The target is a bacterial cytoplasmic protein.

Target sequence: MTLPKPEFILNRLNHSSFRSRFTLKEKELSYFQQQGMEKIISHGKDFIAQRLAPAEPKNDGKQTPWKGHPIFIAQHATATCCRGCLEKWYKIPKKQPLTQEEQTYILSVIQAWLTQDLQKHQ

Starting binder sequence: GFAALTDDELLTLMVAAGHRMADLEANGTPEEQARYMAFVNRLFDYAGERFPDAYDIKGLKFRYFQ

The predicted pose of the binder on its target:
Amino acid sequence: MTLPKPEFILNRLNHSSFRSRFTLKEKELSYFQQQGMEKIISHGKDFIAQRLAPAEPKNDGKQTPWKGHPIFIAQHATATCCRGCLEKWYKIPKKQPLTQEEQTYILSVIQAWLTQDLQKHQ
Amino acid sequence: GFAALTDDELLTLMVAAGHRMADLEANGTPEEQARYMAFVNRLFDYAGERFPDAYDIKGLKFRYFQ
């Protein structure tokens, strides 16, 4: 309910030099193109549920790899990579499990970013 | 340099650098932002070469090359 439309948050992220650094390249781009959006988002659902959603994620701050899957790249680009970033950028509180609504919203932002980034590669 | 860092030290530095850069984007001067972003770019470029494969150092394995 208080979560911003993905369009608005992507615009804020575009003003961040750090977040703008992340883009699909080489192996991650090829994998995304090979697998397609539906499959990649299904992987993302599992990653978010297992790695981010717990109230106190294991290895908080380091649980999202910097490379190795298109979802990981998207998470760093959208600041959905750790609970601290979720609190700062999305006002989603730490120390509570992510609700299903929050998880679905995070995936919608990730999908919007992936769609946008793919267009940059044609 | 970065080559002297263990994998865990490098990953920790990358997290800290990302948080520091976010703080500077909110609270720093344009000069502070530009200087620190140059450091971030060197760190992350180095890390990209050091970690060429599709999984993180902490034991996540995701095999997408098959």
């Amino acid at each position: 309910m208080t979560l911003p439309k993905p369009e608005f948050i992507l615009n804020r992220l575009n003003h961040s030099s750090f977040r703008s650094r992340f883009t699909l390249k080489e192996k991650e781009l090829s994998y995304f193109q090979q697998q397609g959006m539906e499959k990649i988002i299904s992987h993302g659902k599992d990653f978010i549920a297992q790695r981010l959603a717990p109230a106190e994620p294991k290895n908080d701050g380091k649980q999202t790899p910097w490379k190795g899957h298109p979802i990981f790249i998207a998470q760093h680009a959208t600041a959905t990579c750790c609970r601290g970033c979720l609190e700062k950028w999305y006002k989603i509180p730490k120390k509570q499990p992510l609700t299903q609504e929050e998880q679905t919203y995070i995936l919608s932002v990730i999908q919007a970013w992936l769609t946008q980034d793919l267009q940059k590669h044609q | 340099g970065f080559a002297a860092l263990t994998d865990d030290e490098l990953l920790t530095l990358m997290v800290a650098a990302g948080h520091r850069m976010a703080d500077l984007e909110a609270n720093g001067t344009p000069e502070e932002q530009a200087r620190y972003m140059a450091f971030v770019n060197r760190l992350f470029d180095y890390a990209g070469e050091r970690f060429p494969d599709a999984y993180d150092i902490k034991g996540l394995k995701f095999r997408y090359f098959q």

Plausible as they may be, the structures and binding effects described here are all predictions, computed rather than measured.

The first step makes the swap E25I in the binder's first helix. Glu25 lies against the target's Ser16, hydrogen bonds to it, and also bonds to the backbone of Ser17 and Phe18. The swap is predicted to diminish binding sharply, and the starting design remains the parent sequence. The variant cannot be placed reliably on the target. An isoleucine side chain accepts no hydrogen bonds, so a polar anchor has probably been lost.

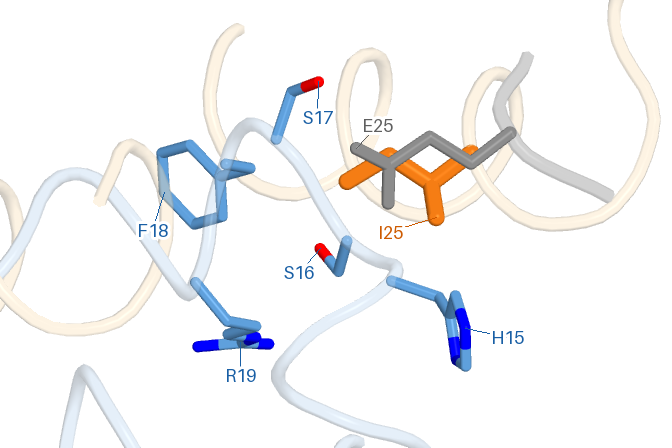
E25I laid onto the earlier design's pose, with the old side chain in gray, the new one in orange and the target's Ser16, Ser17, Phe18 and Arg19 in blue. Only one of the repeated predictions is pictured each time, with dashes for its possible hydrogen bonds; the text counts only contacts that most of the models share.

G48D adds a side chain in the binder's second helix, where Gly48 makes a backbone hydrogen bond to the target's Lys67. This is expected to enhance affinity, and the variant becomes the parent sequence. Asp48 keeps the backbone bond and forms a salt bridge with the same lysine. An acid suits this positively charged part of the target, which may account for the gain.

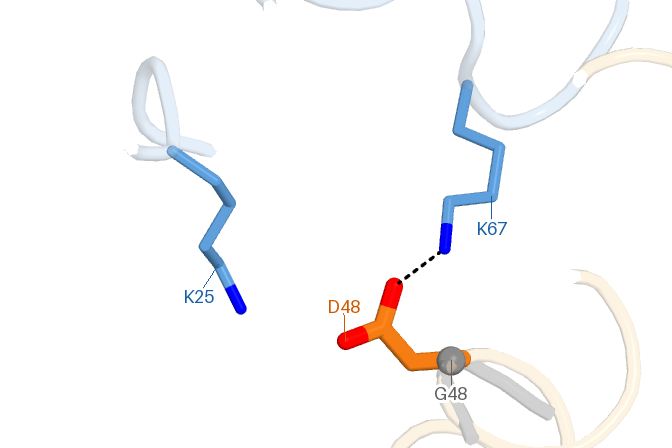
G48D, shown with the target's Lys25 and Lys67.

Y64T falls in the binder's C-terminal loop. Tyr64 rests against the target's Lys27, Tyr31, Gly68 and His69, with a backbone hydrogen bond to Tyr31. Predicted affinity is about the same, so the swap is not kept. Thr64 retains the backbone bond and touches Phe47 and His69, while the binder's Val15 gains contact with the target's Gly61. The large ring appears to be dispensable.

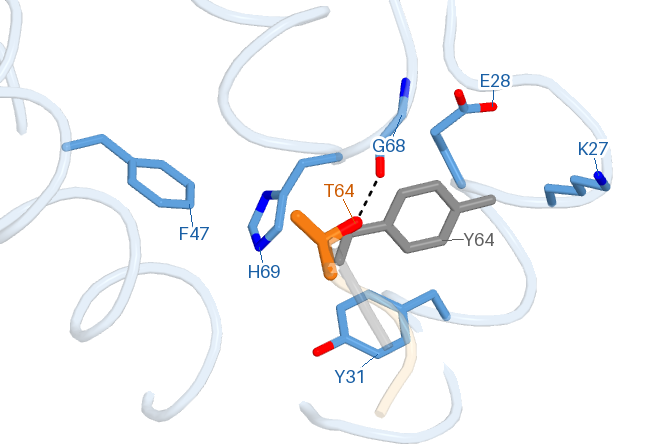
Y64T among the target's Lys27, Glu28, Tyr31, Phe47, Gly68 and His69.

Earlier in that loop, D53N removes the charge from Asp53, which forms a salt bridge with the target's Lys27. No real change in binding is predicted, and the parent sequence stands. Asn53 hydrogen bonds to the same lysine, suggesting that a neutral polar partner serves about as well as a charged one.

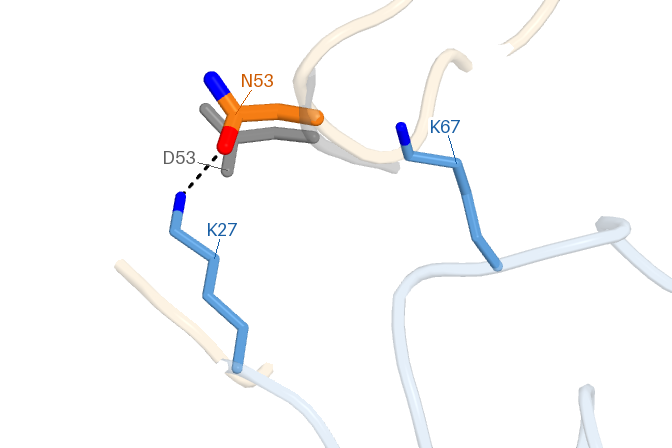
D53N beside the target's Lys27 and Lys67.

The next step returns to the binder's Tyr64, which lies against the target's Lys27, Tyr31, Gly68 and His69, and removes its hydroxyl with Y64F. Affinity is expected to stay level, and tyrosine is retained. Phe64 makes no lasting contact with the target, and the binder's Leu60 replaces Phe62 against the target's Phe72. The loop seems able to settle in different ways at little cost.

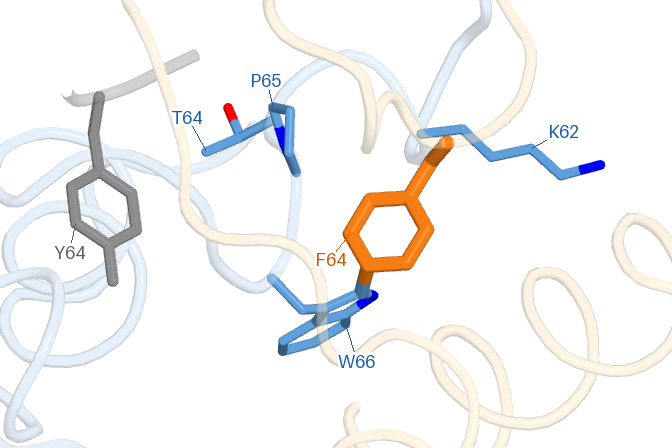
Y64F, with the old binder laid onto the new pose, near the target's Lys62, Thr64, Pro65 and Trp66.

K61R exchanges one basic residue for another in the binder's loop, where Lys61 has no stable contact with the target. Predicted binding is essentially unchanged, and the swap is set aside. Arg61 finds no steady partner either, as might be anticipated when charge is conserved away from the interface.

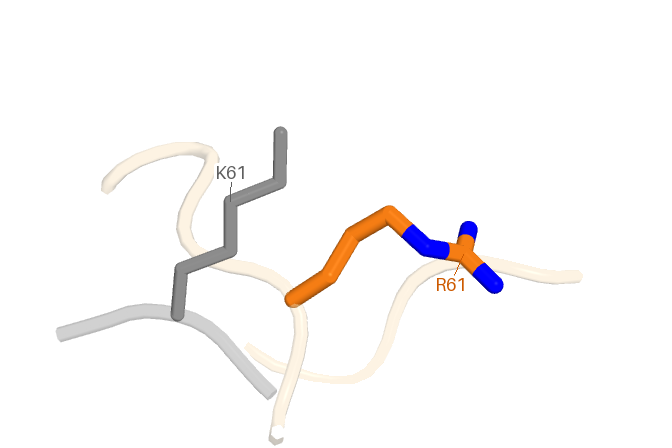
K61R, with the old binder laid onto the new pose and no target residue close enough to be drawn.

In the binder's second helix, M37L replaces a methionine that lies across the target's Ser17, Phe18 and Arg21. The swap is expected to reduce affinity, so Met37 stays. Leu37 only grazes Ser17. Elsewhere, the binder's Asp48 loses its salt bridge with Lys67, while Ala47 and Phe51 come against the target's Trp66. Methionine's long, flexible chain probably reaches a surface that the shorter, branched leucine cannot, although both are hydrophobic.

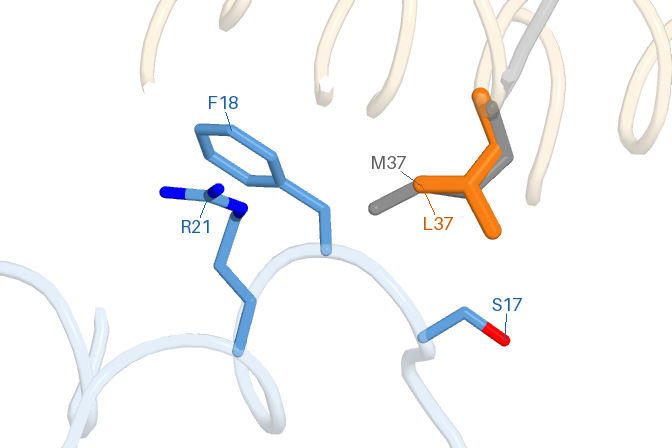
M37L, shown with the target's Ser17, Phe18 and Arg21.

F62R puts a charged residue into the binder's loop in place of Phe62, which contacts the target's Phe47 and Phe72. It is predicted to boost binding and is carried forward in the new parent sequence. Arg62 itself has no persistent target contact, but its neighbors shift. The binder's Ile57 meets the target's Pro65, Leu60 meets Arg51, and Arg63 forms a salt bridge with Asp46, while Tyr64 loses its packing against Tyr31 and His69. The benefit is probably indirect, arising from a rearranged loop.

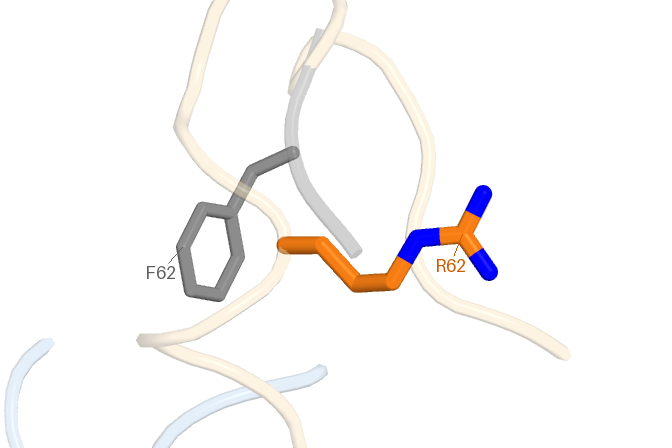
F62R, with the old binder laid onto the new pose and no target residue near enough to appear.

M14D introduces an acid into the binder's first helix, where Met14 leans on the target's Trp66. A large loss of affinity is predicted, and the swap is discarded. No dependable bound arrangement emerges for the variant. Aspartate is likely too short and too polar to cover the tryptophan ring, and burying its charge there would be costly.

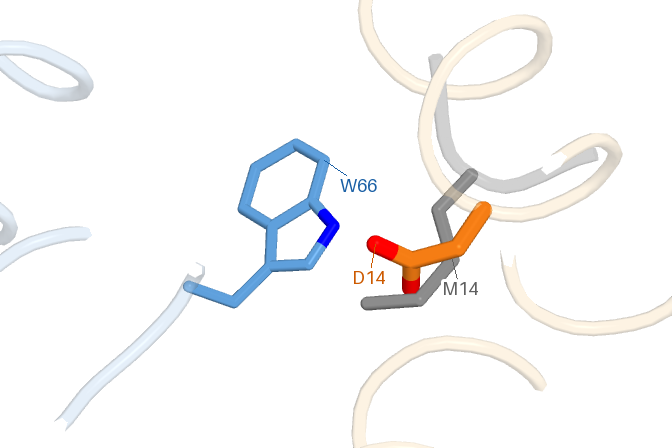
M14D laid onto the earlier design's pose, beside the target's Trp66.

Y55L alters a binder loop residue that only brushes the target's Pro65 and Trp66. Binding is predicted to hold steady, and the parent sequence keeps Tyr55. Leu55 makes no consistent target contact, but the binder's Ala47, Asp48 and Phe51 move against Trp66, perhaps making up for the little that is lost.

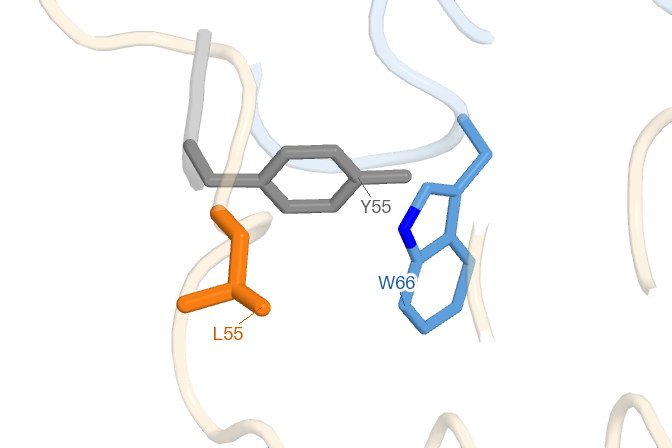
Y55L next to the target's Trp66.

In the binder's first helix, D23T replaces an aspartate in marginal contact with the target's Lys88. The expected effect on affinity is negligible, and the swap is not adopted. Thr23 does not engage the target in any sustained way, so the acid seems to contribute little at this stage.

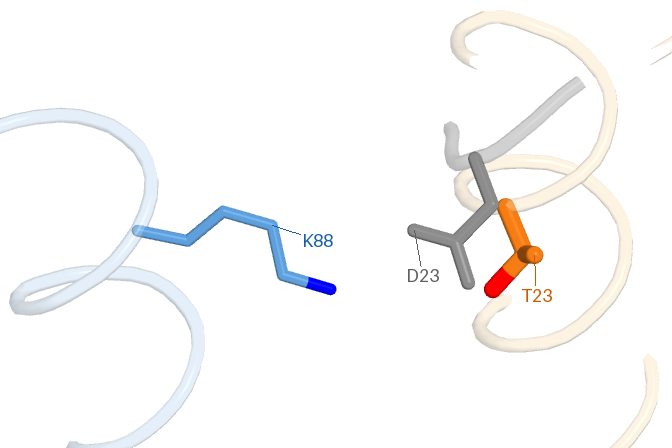
D23T, shown with the target's Lys88.

E25A trims the binder's Glu25, the residue that hydrogen bonds to the target's Ser16 and the backbone of Ser17 and Phe18. This is expected to reduce affinity greatly, and glutamate is retained. As with isoleucine, the variant's position on the target is uncertain. A small nonpolar residue and a bulky one fare alike, which points to the missing carboxylate, more than to crowding, as the cause.

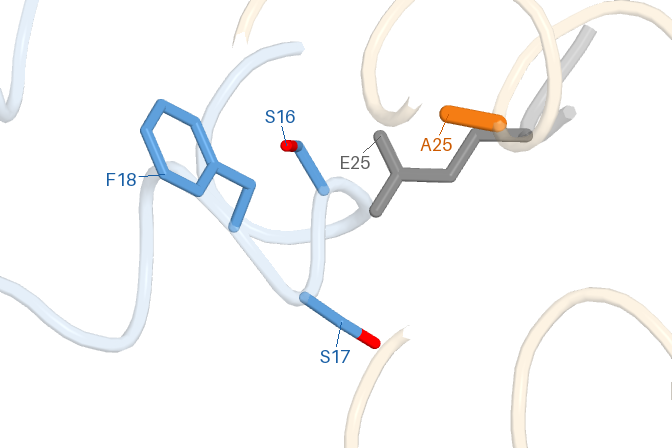
E25A laid onto the earlier design's pose, with the target's Ser16, Ser17 and Phe18.

V15M lengthens a side chain in the binder's first helix, where Val15 lightly touches the target's Gly61, Lys62 and Trp66. Predicted binding hardly moves, so the parent sequence is unchanged. Met15 settles against Gly61. There is evidently room for a longer residue, though filling it seems to add little.

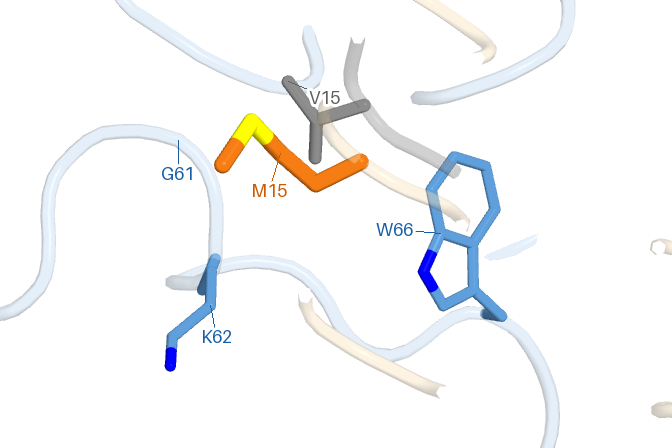
V15M near the target's Gly61, Lys62 and Trp66.

V15P places proline at that same binder position, with its faint contacts to the target's Gly61, Lys62 and Trp66. The swap is predicted to diminish binding and is dropped. Pro15 just reaches Lys62, and the loop contacts gained with F62R, those of the binder's Ile57, Leu60 and Arg63, disappear. Since methionine is tolerated, the likely cause lies in the backbone: proline lacks the amide hydrogen that a helix uses, and the distortion may spread to the loop.

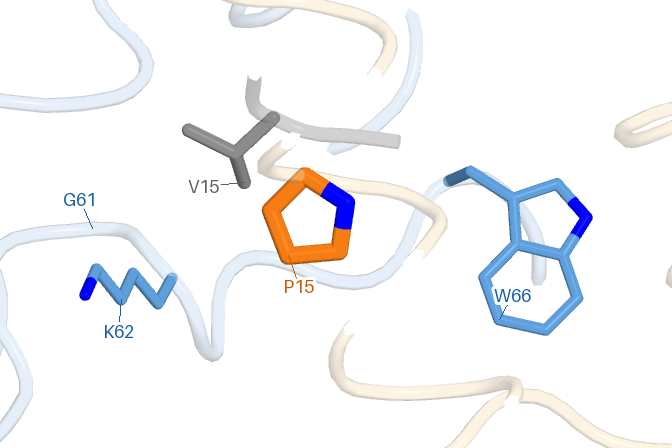
V15P near the target's Gly61, Lys62 and Trp66.

D48T revisits the binder's second helix, where Asp48, in the current parent sequence, forms a salt bridge with the target's Lys25. Affinity is expected to fall steeply, and aspartate stays. The variant has no trustworthy placement on the target. Loss of charge is unlikely to be the whole explanation, since the starting design is modelled in a complex with glycine here. Threonine branches close to the backbone and may strain the helix or crowd the target.

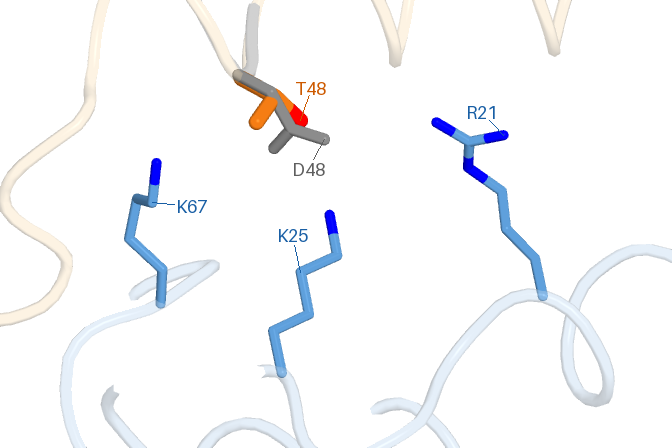
D48T laid onto the earlier design's pose, with the target's Arg21, Lys25 and Lys67.

A22E extends a small side chain in the binder's first helix, where Ala22 makes only glancing contact with the target's Lys88. The swap is predicted to boost binding greatly, and the variant becomes the parent sequence. Glu22 forms salt bridges with the target's Arg19 and Lys88, and both hydrogen bonds to Trp89 and lies against it. Glutamate apparently has the length and charge to engage a basic patch that alanine leaves unused.

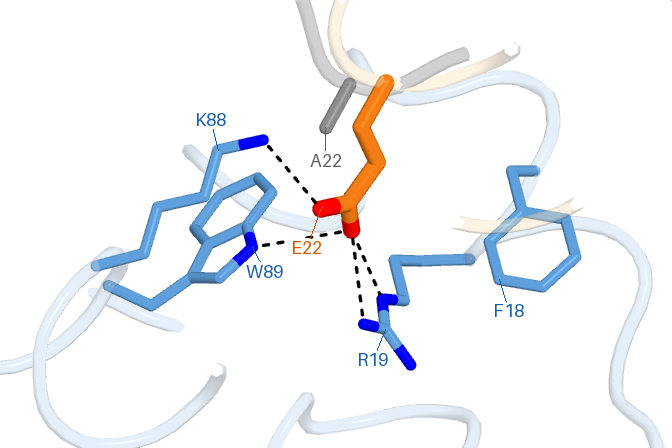
A22E among the target's Phe18, Arg19, Lys88 and Trp89.

D48Q puts a neutral amide in place of the binder's Asp48, which now makes a backbone hydrogen bond and a salt bridge with the target's Lys67. Affinity is expected to remain much the same, and the swap is not carried forward. Gln48 keeps the backbone bond. The binder's Asp53 takes up a salt bridge with Lys67 and packs against the target's Lys27, while Pro52 loses its backbone bond to Lys27. Charge at position 48 thus seems replaceable, at least with Glu22 present, which fits the idea that threonine's difficulty is its shape.

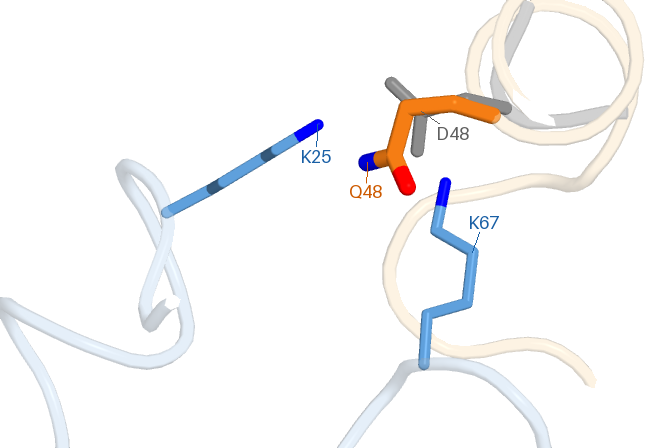
D48Q beside the target's Lys25 and Lys67.

N41W brings a large ring into the binder's second helix, where Asn41 hydrogen bonds to the target's Arg21. It is expected to reduce affinity, so asparagine remains. Trp41 lies against Phe18 and Arg21, but the hydrogen bond is gone and the binder's Met37 and Phe44 both lose contact with Arg21. The ring probably displaces more useful interactions than it supplies.

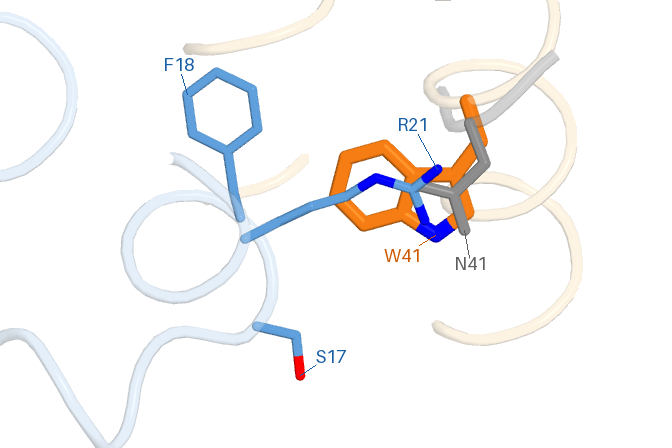
N41W, shown with the target's Ser17, Phe18 and Arg21.

The best design overall carries G48D, F62R and A22E. It is predicted to bind far better than the starting design, and its interface is modelled with confidence.

Final binder sequence: GFAALTDDELLTLMVAAGHRMEDLEANGTPEEQARYMAFVNRLFDYADERFPDAYDIKGLKRRYFQ

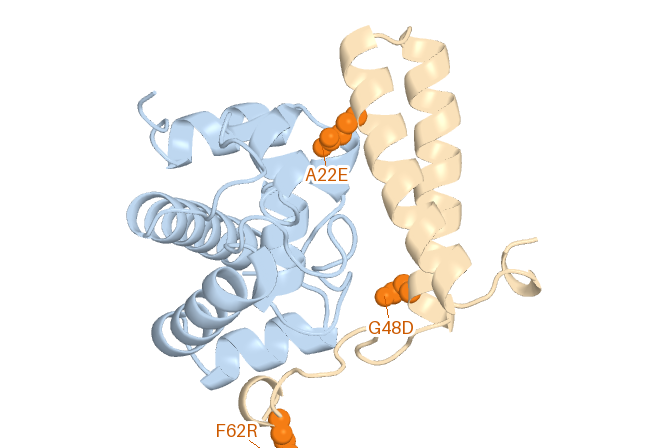
The whole final complex, with the target in pale blue, the binder in pale orange and the side chains that differ from the start as orange spheres.

Against this target, the predictions favor well-placed acids around a hydrophobic center. The binder needs glutamate at position 25 for the target's Ser16 and the adjoining backbone, and gains greatly from glutamate at 22, facing Arg19, Lys88 and Trp89. Near the target's Lys25 and Lys67, position 48 does well with aspartate, although glutamine serves comparably in the final design. Methionines are favored at 14, against the target's Trp66, and at 37, across Ser17, Phe18 and Arg21, with a compact hydrogen-bonding residue at 41 for Arg21. The binder's Met21, Val40 and Phe44 also cover the target's Phe18, and Asp8 and Asp45 pair with Lys62 and Arg21, but these positions remain untested.

The binder's C-terminal loop is more forgiving, accepting the swaps tried at 53, 55, 61 and 64, and it is predicted to do better with arginine than phenylalanine at 62. The changes the predictions disfavor are nonpolar residues at 25, an acid at 14, proline at 15, leucine at 37, a bulky ring at 41 and threonine at 48.